# Designing a minibinder for a lysine-rich strand edge

Some protein surfaces offer a binder two different problems at once. This one has an exposed β-strand whose backbone can pair with a partner strand, and beside it a greasy patch of valine, leucine and phenylalanine. Around both lie lysines and arginines, with a few acidic residues among them. A binder has to bury oily side chains in the middle while giving the charges at the rim suitable partners.

The target is a DUF4747 family protein from Enterobacterales. The binder is a minibinder of 91 residues, mostly helical, with one short strand. All structures and effects described here are computed, resting on a model's assessment of each predicted interface; nothing has been measured.

Target sequence: MARTKKLTYGAVNITMHPHSPEKYVELFRMARKNSENINLRGDSYATLSFFYPYKKGQSANEPFEGEVLKFTDIDVEGDWFNIVKKDVASDEEKGKIVIPENLKPNVARFSFVVLPARNLLVYEMQDKSRSLTPRQMSLFITGIFSNERIIKKFGKINVTILTKP

Starting binder sequence: MKKISEKELEELVDKTVDNYRDKDKLSEKDIKEVKEEVLKIAKKINNGEIKPSNMELEIPDSKNVSKSILSSILKLIVLALTGFSVSDFFS

Predicted structure:
Amino acid sequence: MARTKKLTYGAVNITMHPHSPEKYVELFRMARKNSENINLRGDSYATLSFFYPYKKGQSANEPFEGEVLKFTDIDVEGDWFNIVKKDVASDEEKGKIVIPENLKPNVARFSFVVLPARNLLVYEMQDKSRSLTPRQMSLFITGIFSNERIIKKFGKINVTILTKP
Amino acid sequence: MKKISEKELEELVDKTVDNYRDKDKLSEKDIKEVKEEVLKIAKKINNGEIKPSNMELEIPDSKNVSKSILSSILKLIVLALTGFSVSDFFS
């Protein structure tokens, strides 16, 4: 008997006034261009990795795909534990830590699909041992649409979690 | 929401999973199990038996089941929701 793994999916409703599929596509494209990192909790962040049409040349009424990328923004300047000494690392030991500023660890990827004509986004809730909860997805979507430029162009965007329990 | 026929849905699942067969080097057993699970869930969504926000699928826990296949499962779920024809996604 082969082992199996469980995949779970969530959904959110995203509304704007006035509504149109074309404005939805423009909204997501602008959010992707802004490339904002949204704090979800603690040192956990998320960004919009990509946003593409299913098919080249499709209308805004057809589905688009995207990806939420989660990562950890570690505090390199903070304390580090020396597992051999069972103590906080010395200043000399910390001086040996070299991590490029543009690299962040603990990457997880969560695909989603947007149906602009139905104000609907459906997303993956798991990537290996990491998760993207409905609350985190709601925080993320709200965050990328709270950008000053987006608010000026589209007004406030409403995000509603479409889960049951 | 426009319903897709069961035949169209089966063809969509087959074509979607088969698009990744060689790329992901899936075994014939894994391909069959993925197709069966996806088709089962897609039929339930198409018939209104479950909602997309409450979906759970069980697929083979194989290293060859890549992220690409997982993303394709999401696409199939969306197709079941919208009633898009198979030709709209494989041109």
């Amino acid at each position: 008997m082969a082992r199996t793994k469980k995949l779970t999916y969530g959904a959110v409703n995203i509304t704007m006034h006035p509504h149109s599929p074309e404005k939805y596509v423009e909204l997501f494209r602008m959010a992707r261009k802004n490339s904002e990192n949204i704090n979800l909790r603690g040192d956990s962040y998320a960004t919009l990795s990509f946003f593409y049409p299913y098919k080249k040349g499709q209308s805004a009424n057809e589905p688009f795909e995207g990806e939420v990328l989660k990562f950890t923004d570690i505090d390199v300047e903070g304390d580090w534990f020396n597992i051999v000494k069972k103590d906080v690392a010395s200043d000399e030991e910390k001086g040996k830590i070299v991590i490029p500023e543009n690299l962040k660890p603990n990457v997880a990827r969560f695909s989603f699909v947007v149906l602009p004509a139905r104000n609907l986004l459906v997303y993956e809730m798991q990537d290996k041992s990491r998760s993207l909860t409905p609350r985190q997805m709601s925080l993320f979507i709200t965050g990328i649409f709270s950008n000053e430029r987006i608010i000026k162009k589209f007004g406030k965007i409403n995000v509603t979690i479409l889960t049951k329990p | 929401m426009k319903k897709i026929s069961e035949k169209e849905l089966e063809e969509l699942v087959d074509k979607t999973v088969d698009n990744y067969r060689d790329k992901d080097k899936l075994s014939e057993k894994d391909i069959k199990e993925v197709k069966e699970e996806v088709l089962k869930i897609a039929k339930k969504i198409n018939n209104g038996e479950i909602k997309p926000s409450n979906m759970e699928l069980e697929i083979p826990d194989s290293k060859n089941v890549s992220k690409s296949i997982l993303s394709s499962i999401l696409k199939l779920i969306v197709l079941a929701l919208t009633g898009f024809s198979v030709s709209d996604f494989f041109s």

In the starting model, the binder's strand residues L57 and I59 pair through their backbones with the target's L7 and K5. Helix 3 of the binder lies across the greasy patch, with L74 against the target's Y9, F112, V113 and V122, and V78 against V113 and L115. Nearby, the binder's K67 forms a salt bridge with the target's E124. This design is the first baseline, and each trial is compared with the best design so far.

## Trial 1: E56K and I59K

Entry for E56K together with I59K: relative to the baseline, predicted binding deteriorates sharply. The baseline stays as it was. E56 sits in the loop before the binder's strand, where it forms a salt bridge with the target's K6. I59, in the strand, packs on the target's K5 and L7. With both lysines in place, the model no longer settles on a trustworthy docked arrangement. A likely reason is charge, since both mutations add positive charge beside target lysines, but the pair doesn't show which one matters more.

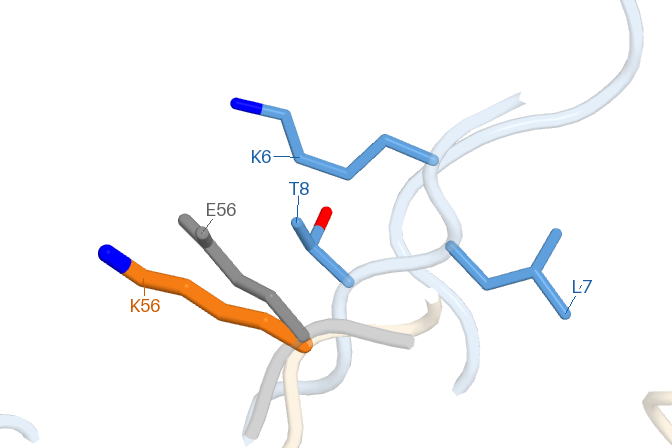
E56K laid onto the earlier design's pose, with the old side chain in gray, the new one in orange and the target's K6, L7 and T8 in blue. Only one of the repeated predictions is pictured each time, with dashes for its possible hydrogen bonds; the text follows the consensus of the predictions, so the two can differ.

## Trial 2: L70E

Introducing L70E into the binder roughly keeps its predicted affinity for the target, so the baseline is unchanged. Position 70 is on helix 3, where the leucine rests against the target's L7. The glutamate still touches L7 and adds a salt bridge with the target's K5. Perhaps the new charge pairing only makes up for the oily surface given away.

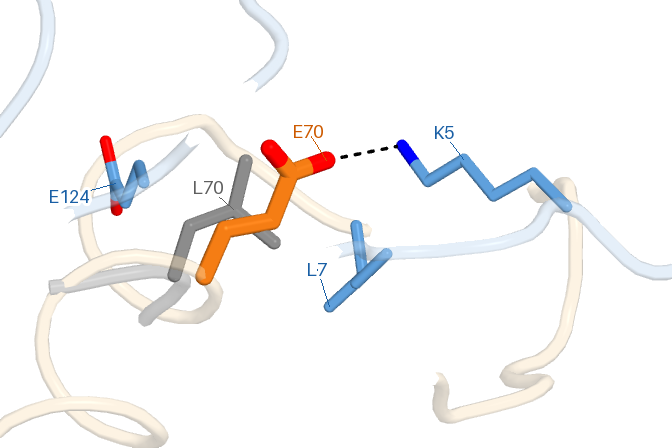
L70E on helix 3, with the target's K5, L7 and E124.

## Trial 3: V65I

Record for V65I. Predicted outcome: a plain gain of affinity. The mutation is carried forward, and the baseline now has I65. The residue sits in the loop leading into helix 3. The valine only grazes the target's K5, and the isoleucine makes no lasting contact with the target at all. Elsewhere, the binder's P52 now meets the target's V122. The contacts don't really explain the gain.

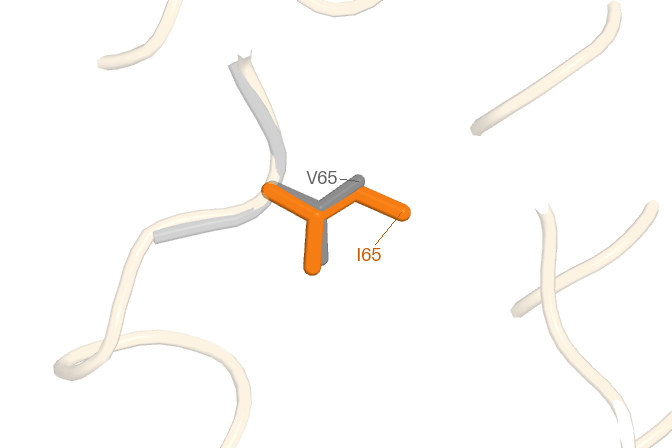
V65I in the loop before helix 3, with no target residue close enough to be drawn.

## Trial 4: P52I and L70E

In the presence of P52I and L70E, binding to the target appears plainly enhanced, according to the model. Both mutations join V65I in the baseline. Position 52 is in the loop before the strand, and isoleucine keeps proline's contact with the target's V122. On helix 3, E70 gives up L7 and forms a salt bridge with K5. The binder's S71 also gains a hydrogen bond to the target's S111, while M55 loses its backbone pairing with Y9. L70E alone made little difference in the original background, so I52 or the combination may be responsible, but no trial separates them here.

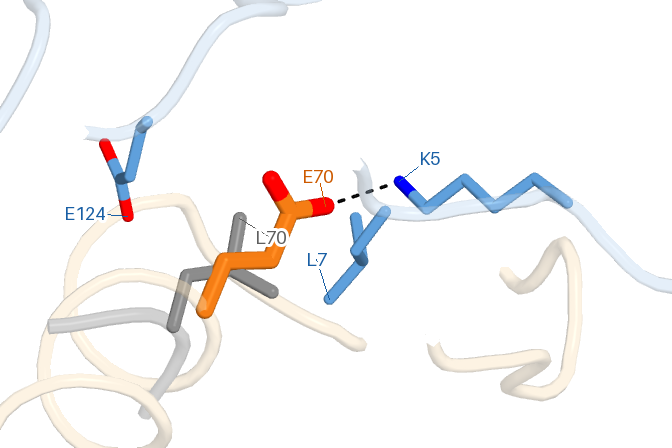
L70E on helix 3, with the target's K5, L7 and E124.

## Trial 5: D88F

Entry for D88F: relative to the baseline, predicted binding persists about unchanged, and the baseline stays. D88 is on helix 4 and forms a salt bridge with the target's K55. Phenylalanine can't make that bridge, but it still packs on K55. One reading is that contact with the lysine's long carbon chain offsets the lost charge pairing.

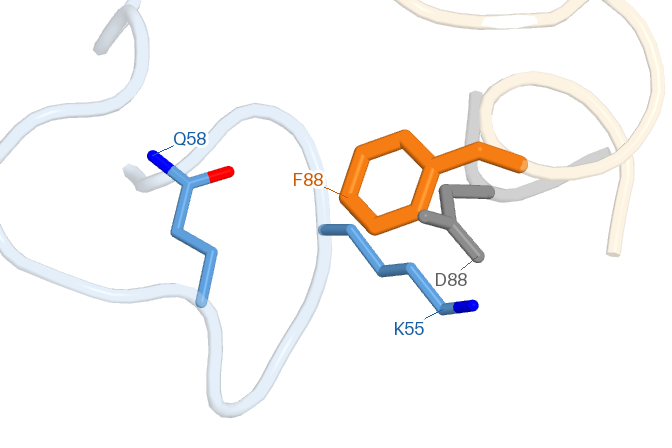
D88F on helix 4, with the target's K55 and Q58.

## Trial 6: M55V

Introducing M55V into the binder lowers its predicted affinity for the target, by a plain margin. The baseline keeps M55. This loop residue lies against the target's Y9. Valine still touches Y9 and even regains a backbone hydrogen bond with it, so the contact list alone doesn't account for the loss. Valine is smaller than methionine, and may simply cover less of the tyrosine.

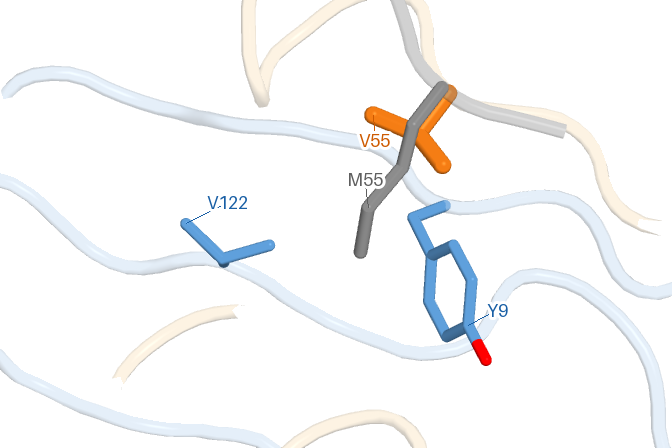
M55V in the loop before the strand, with the target's Y9 and V122.

## Trial 7: K67L and S91Q

Record for K67L with S91Q. Predicted outcome: a large loss of affinity. The baseline is kept. K67, on helix 3, has a salt bridge with the target's E124, and its side chain hydrogen-bonds to the backbone of R109. Leucine holds on to none of this. S91, at the binder's far end, merely brushes K55, and glutamine finds no lasting contact. The whole pose shifts, and I52 comes away from V122. Losing the lysine's charge is the likelier cause, though this trial can't isolate it.

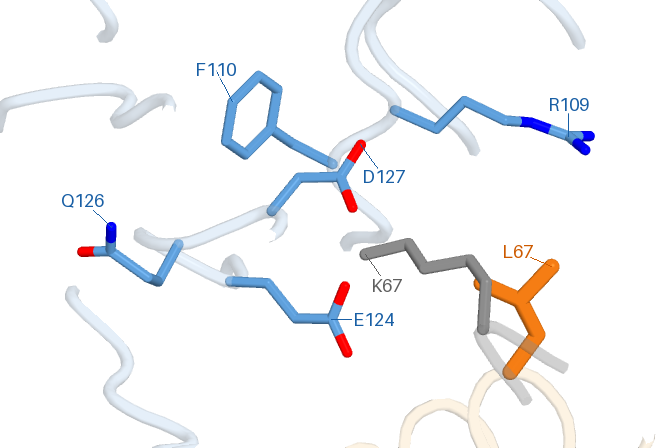
K67L on helix 3, with the target's R109, F110, E124, Q126 and D127.

## Trial 8: I52W and P60T

In the presence of I52W and P60T, binding to the target appears strongly diminished in the model's view, and neither mutation is kept. I52 packs on the target's V122, whereas the tryptophan has no stable contact there. P60, in the strand, lightly touches R3, T4 and K5; threonine reaches only R3. The pose also moves. Tryptophan may be too bulky for the space beside V122, but either mutation could be to blame.

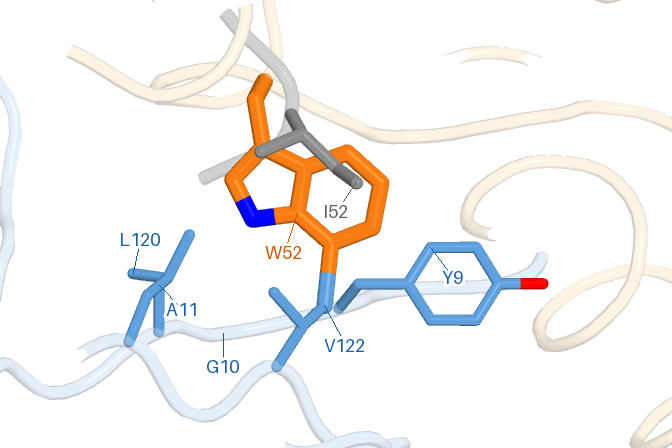
I52W in the loop before the strand, with the target's Y9, G10, A11, L120 and V122.

## Trial 9: E28D

Entry for E28D: relative to the baseline, predicted binding stays about the same, and the baseline is retained. Position 28 is on helix 2, away from the target, and neither side chain makes a steady contact with it. Aspartate carries the same negative charge on a slightly shorter side chain, so a small effect is unsurprising.

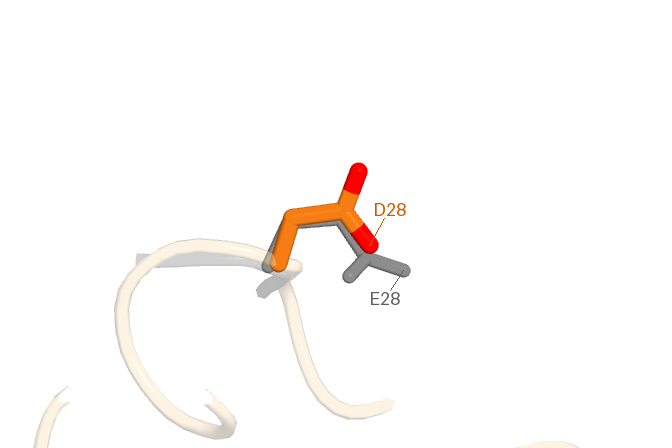
E28D on helix 2, with no target residue close enough to be drawn.

## Trial 10: I59D

Introducing I59D into the binder greatly lowers its predicted affinity for the target. The baseline keeps I59. In the strand, this isoleucine packs on K5 and L7 while its backbone pairs with K5. With aspartate, the model finds no docked arrangement it can trust. Although its negative charge might seem to suit a lysine, a charged side chain is a poor replacement for an oily one against L7, which may outweigh any attraction.

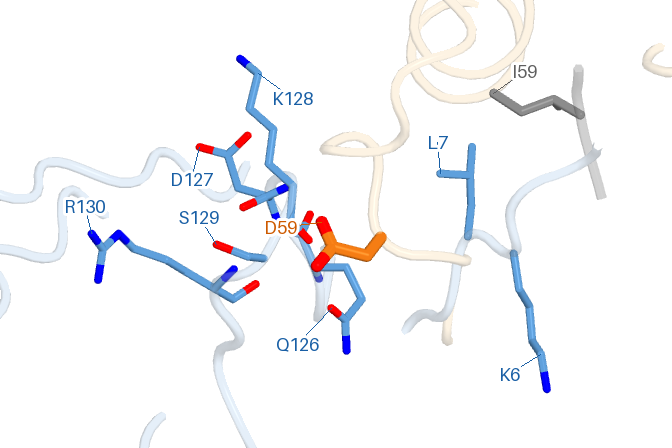
I59D laid onto the earlier design's pose, with the target's K6, L7, Q126, D127, K128, S129 and R130.

## Trial 11: M55V and L74A

Record for M55V with L74A. Predicted outcome: a plain loss of affinity, leaving the baseline in place. V55 again touches Y9 and pairs with its backbone. On helix 3, L74 reaches into the greasy patch formed by Y9, F112, V113 and V122, while the much smaller alanine keeps only Y9. That lost oily contact may hurt, but M55V alone was already predicted to weaken binding, so L74A's share is unknown.

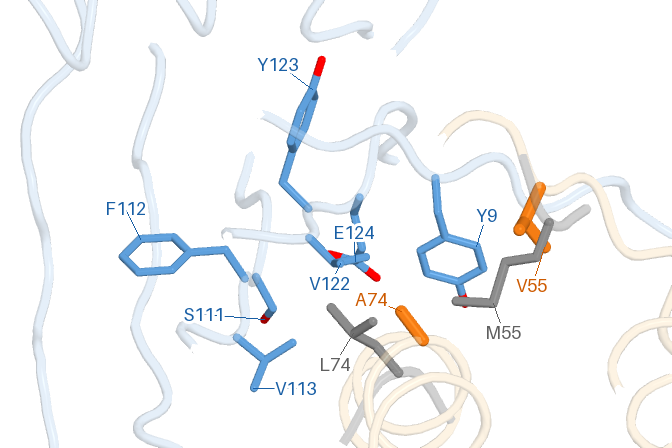
L74A and M55V, with the target's Y9, S111, F112, V113, V122, Y123 and E124.

## Trial 12: E70F and K75R

In the presence of E70F and K75R, binding to the target appears strongly diminished, as modelled, and the baseline doesn't change. Both positions are on helix 3. F70 packs on K5 and L7, but can't form the salt bridge that E70 makes with K5. R75 keeps the salt bridge with the target's E65, though the backbone hydrogen bond from position 75 to Y54 disappears. The missing negative charge beside K5 is a plausible cause, but the two mutations remain entangled.

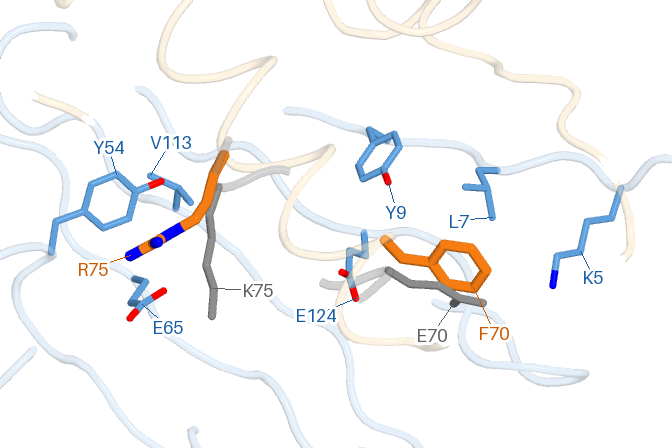
E70F and K75R on helix 3, with the target's K5, L7, Y9, Y54, E65, V113 and E124.

## Trial 13: P60M

Entry for P60M: relative to the baseline, predicted binding deteriorates sharply, and P60 stays. This strand position makes only light contact with R3, T4 and K5, and methionine still grazes the first two. M55 even gains a backbone hydrogen bond with Y9. So small a change in contacts doesn't explain so large a loss.

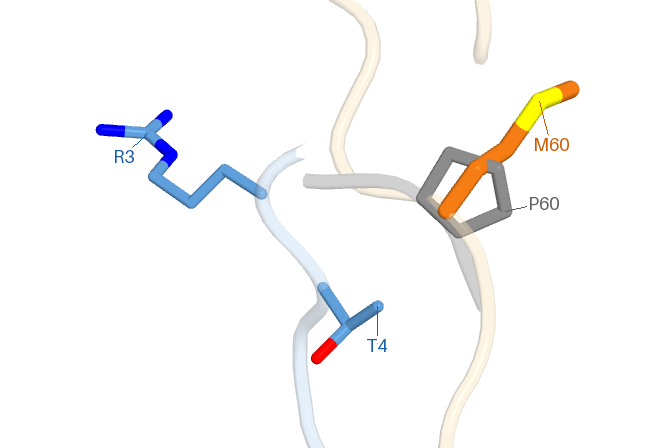
P60M in the strand, with the target's R3 and T4.

## Trial 14: E56A

Introducing E56A into the binder leaves its predicted affinity for the target about where it was, and the baseline stands. E56 packs on K6 and T8 and forms a salt bridge with K6. Alanine keeps only a contact with K6. The salt bridge therefore seems to contribute little on balance.

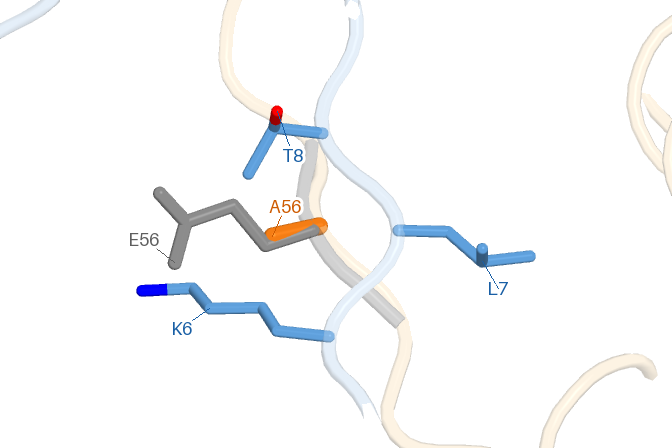
E56A in the loop before the strand, with the target's K6, L7 and T8.

## Trial 15: E56Q

Record for E56Q. Predicted outcome: little or no change in affinity, with the baseline again kept. Glutamine is close to glutamate in size but has no charge. It loses the salt bridge with K6 and touches only T8. As with alanine, the negative charge here appears dispensable.

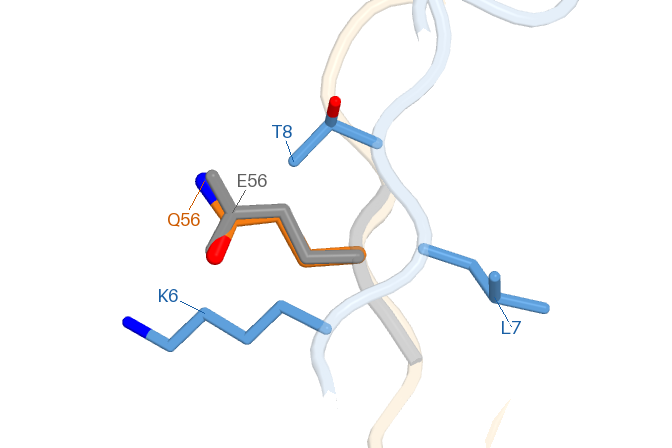
E56Q in the loop before the strand, with the target's K6, L7 and T8.

## Trial 16: I69L

In the presence of I69L, binding to the target appears strongly enhanced, by the model's estimate. The mutation is carried forward, so the baseline now has L69. Position 69 is on helix 3, yet neither isoleucine nor leucine has a steady contact with the target. The two are equally oily and alike in size. Elsewhere, L81 gains contact with the target's R118 as M1 loses it. These contacts leave the size of the gain unexplained.

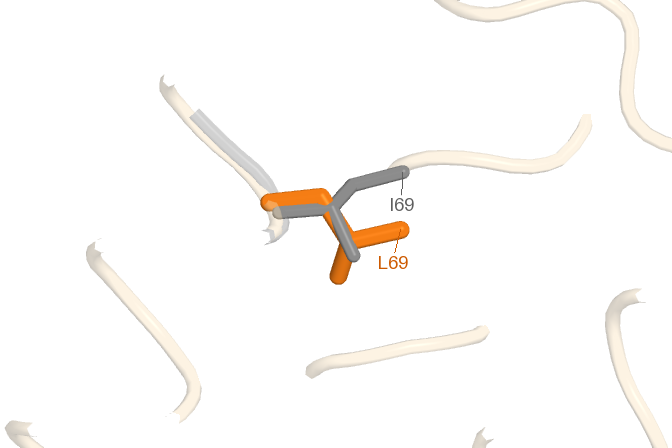
I69L on helix 3, with no target residue close enough to be drawn.

## Trial 17: K67L

Entry for K67L, now on its own: relative to the baseline, predicted binding deteriorates sharply, and K67 remains. Leucine only skims R109 and D127, losing both the hydrogen bond to R109's backbone and the salt bridge with E124. An oily side chain can't satisfy the acidic E124, which probably explains much of the loss. Here the effect belongs to K67L alone, without S91Q.

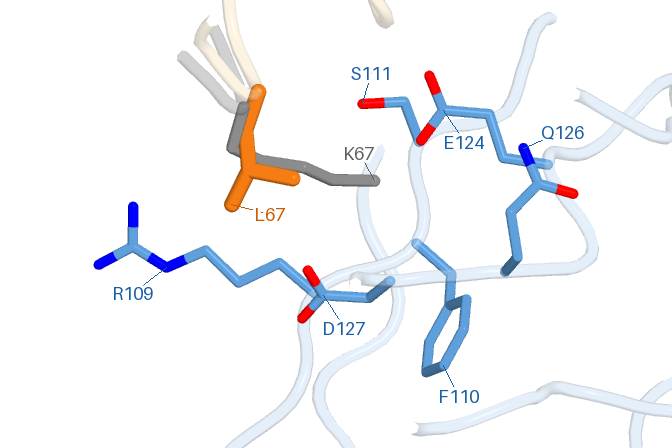
K67L on helix 3, with the target's R109, F110, S111, E124, Q126 and D127.

## The final design

The best design overall carries P52I, V65I, I69L and L70E. Its binding is predicted to be far stronger than the starting design's, with a confidently modelled interface.

Final binder sequence: MKKISEKELEELVDKTVDNYRDKDKLSEKDIKEVKEEVLKIAKKINNGEIKISNMELEIPDSKNISKSLESSILKLIVLALTGFSVSDFFS

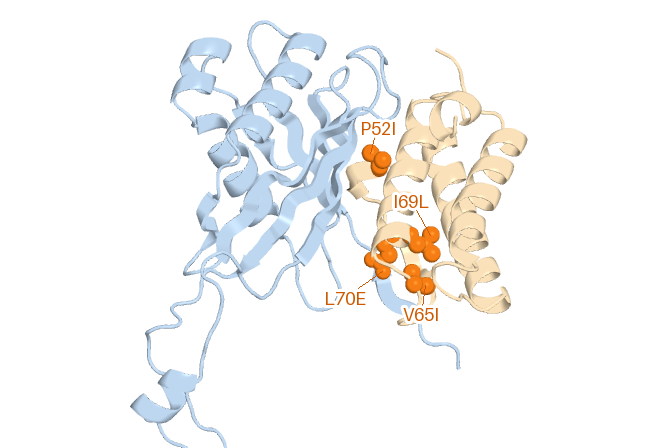
The whole final complex, with the target in pale blue, the binder in pale orange and the side chains that differ from the start as orange spheres.

## What this target wants from a binder

The predictions favor an oily residue at position 59, where the strand meets K5 and L7; aspartate alone is heavily penalized there. They also favor keeping P60, although its light contacts don't say why, and methionine rather than valine at position 55, against Y9.

On helix 3, position 67 calls for a positively charged side chain that can reach E124 and the backbone of R109. Leucine fails there in both trials. Glutamate at position 70 suits K5, but its benefit appears only alongside P52I, and the case against phenylalanine is tangled up with K75R. A large oily residue at position 74 fits the patch around F112, V113 and V122, though alanine was never tried there alone. Isoleucine at position 52 looks suitable beside V122, while tryptophan is doubtful.

Not every contact matters equally. Losing the salt bridge from position 56 or 88 costs little in the predictions. Meanwhile, V65I and I69L help without steady contacts of their own, so residues just outside the interface deserve testing too. Above all, the predictions advise against putting charge into the oily strand contact at position 59, or removing it from position 67.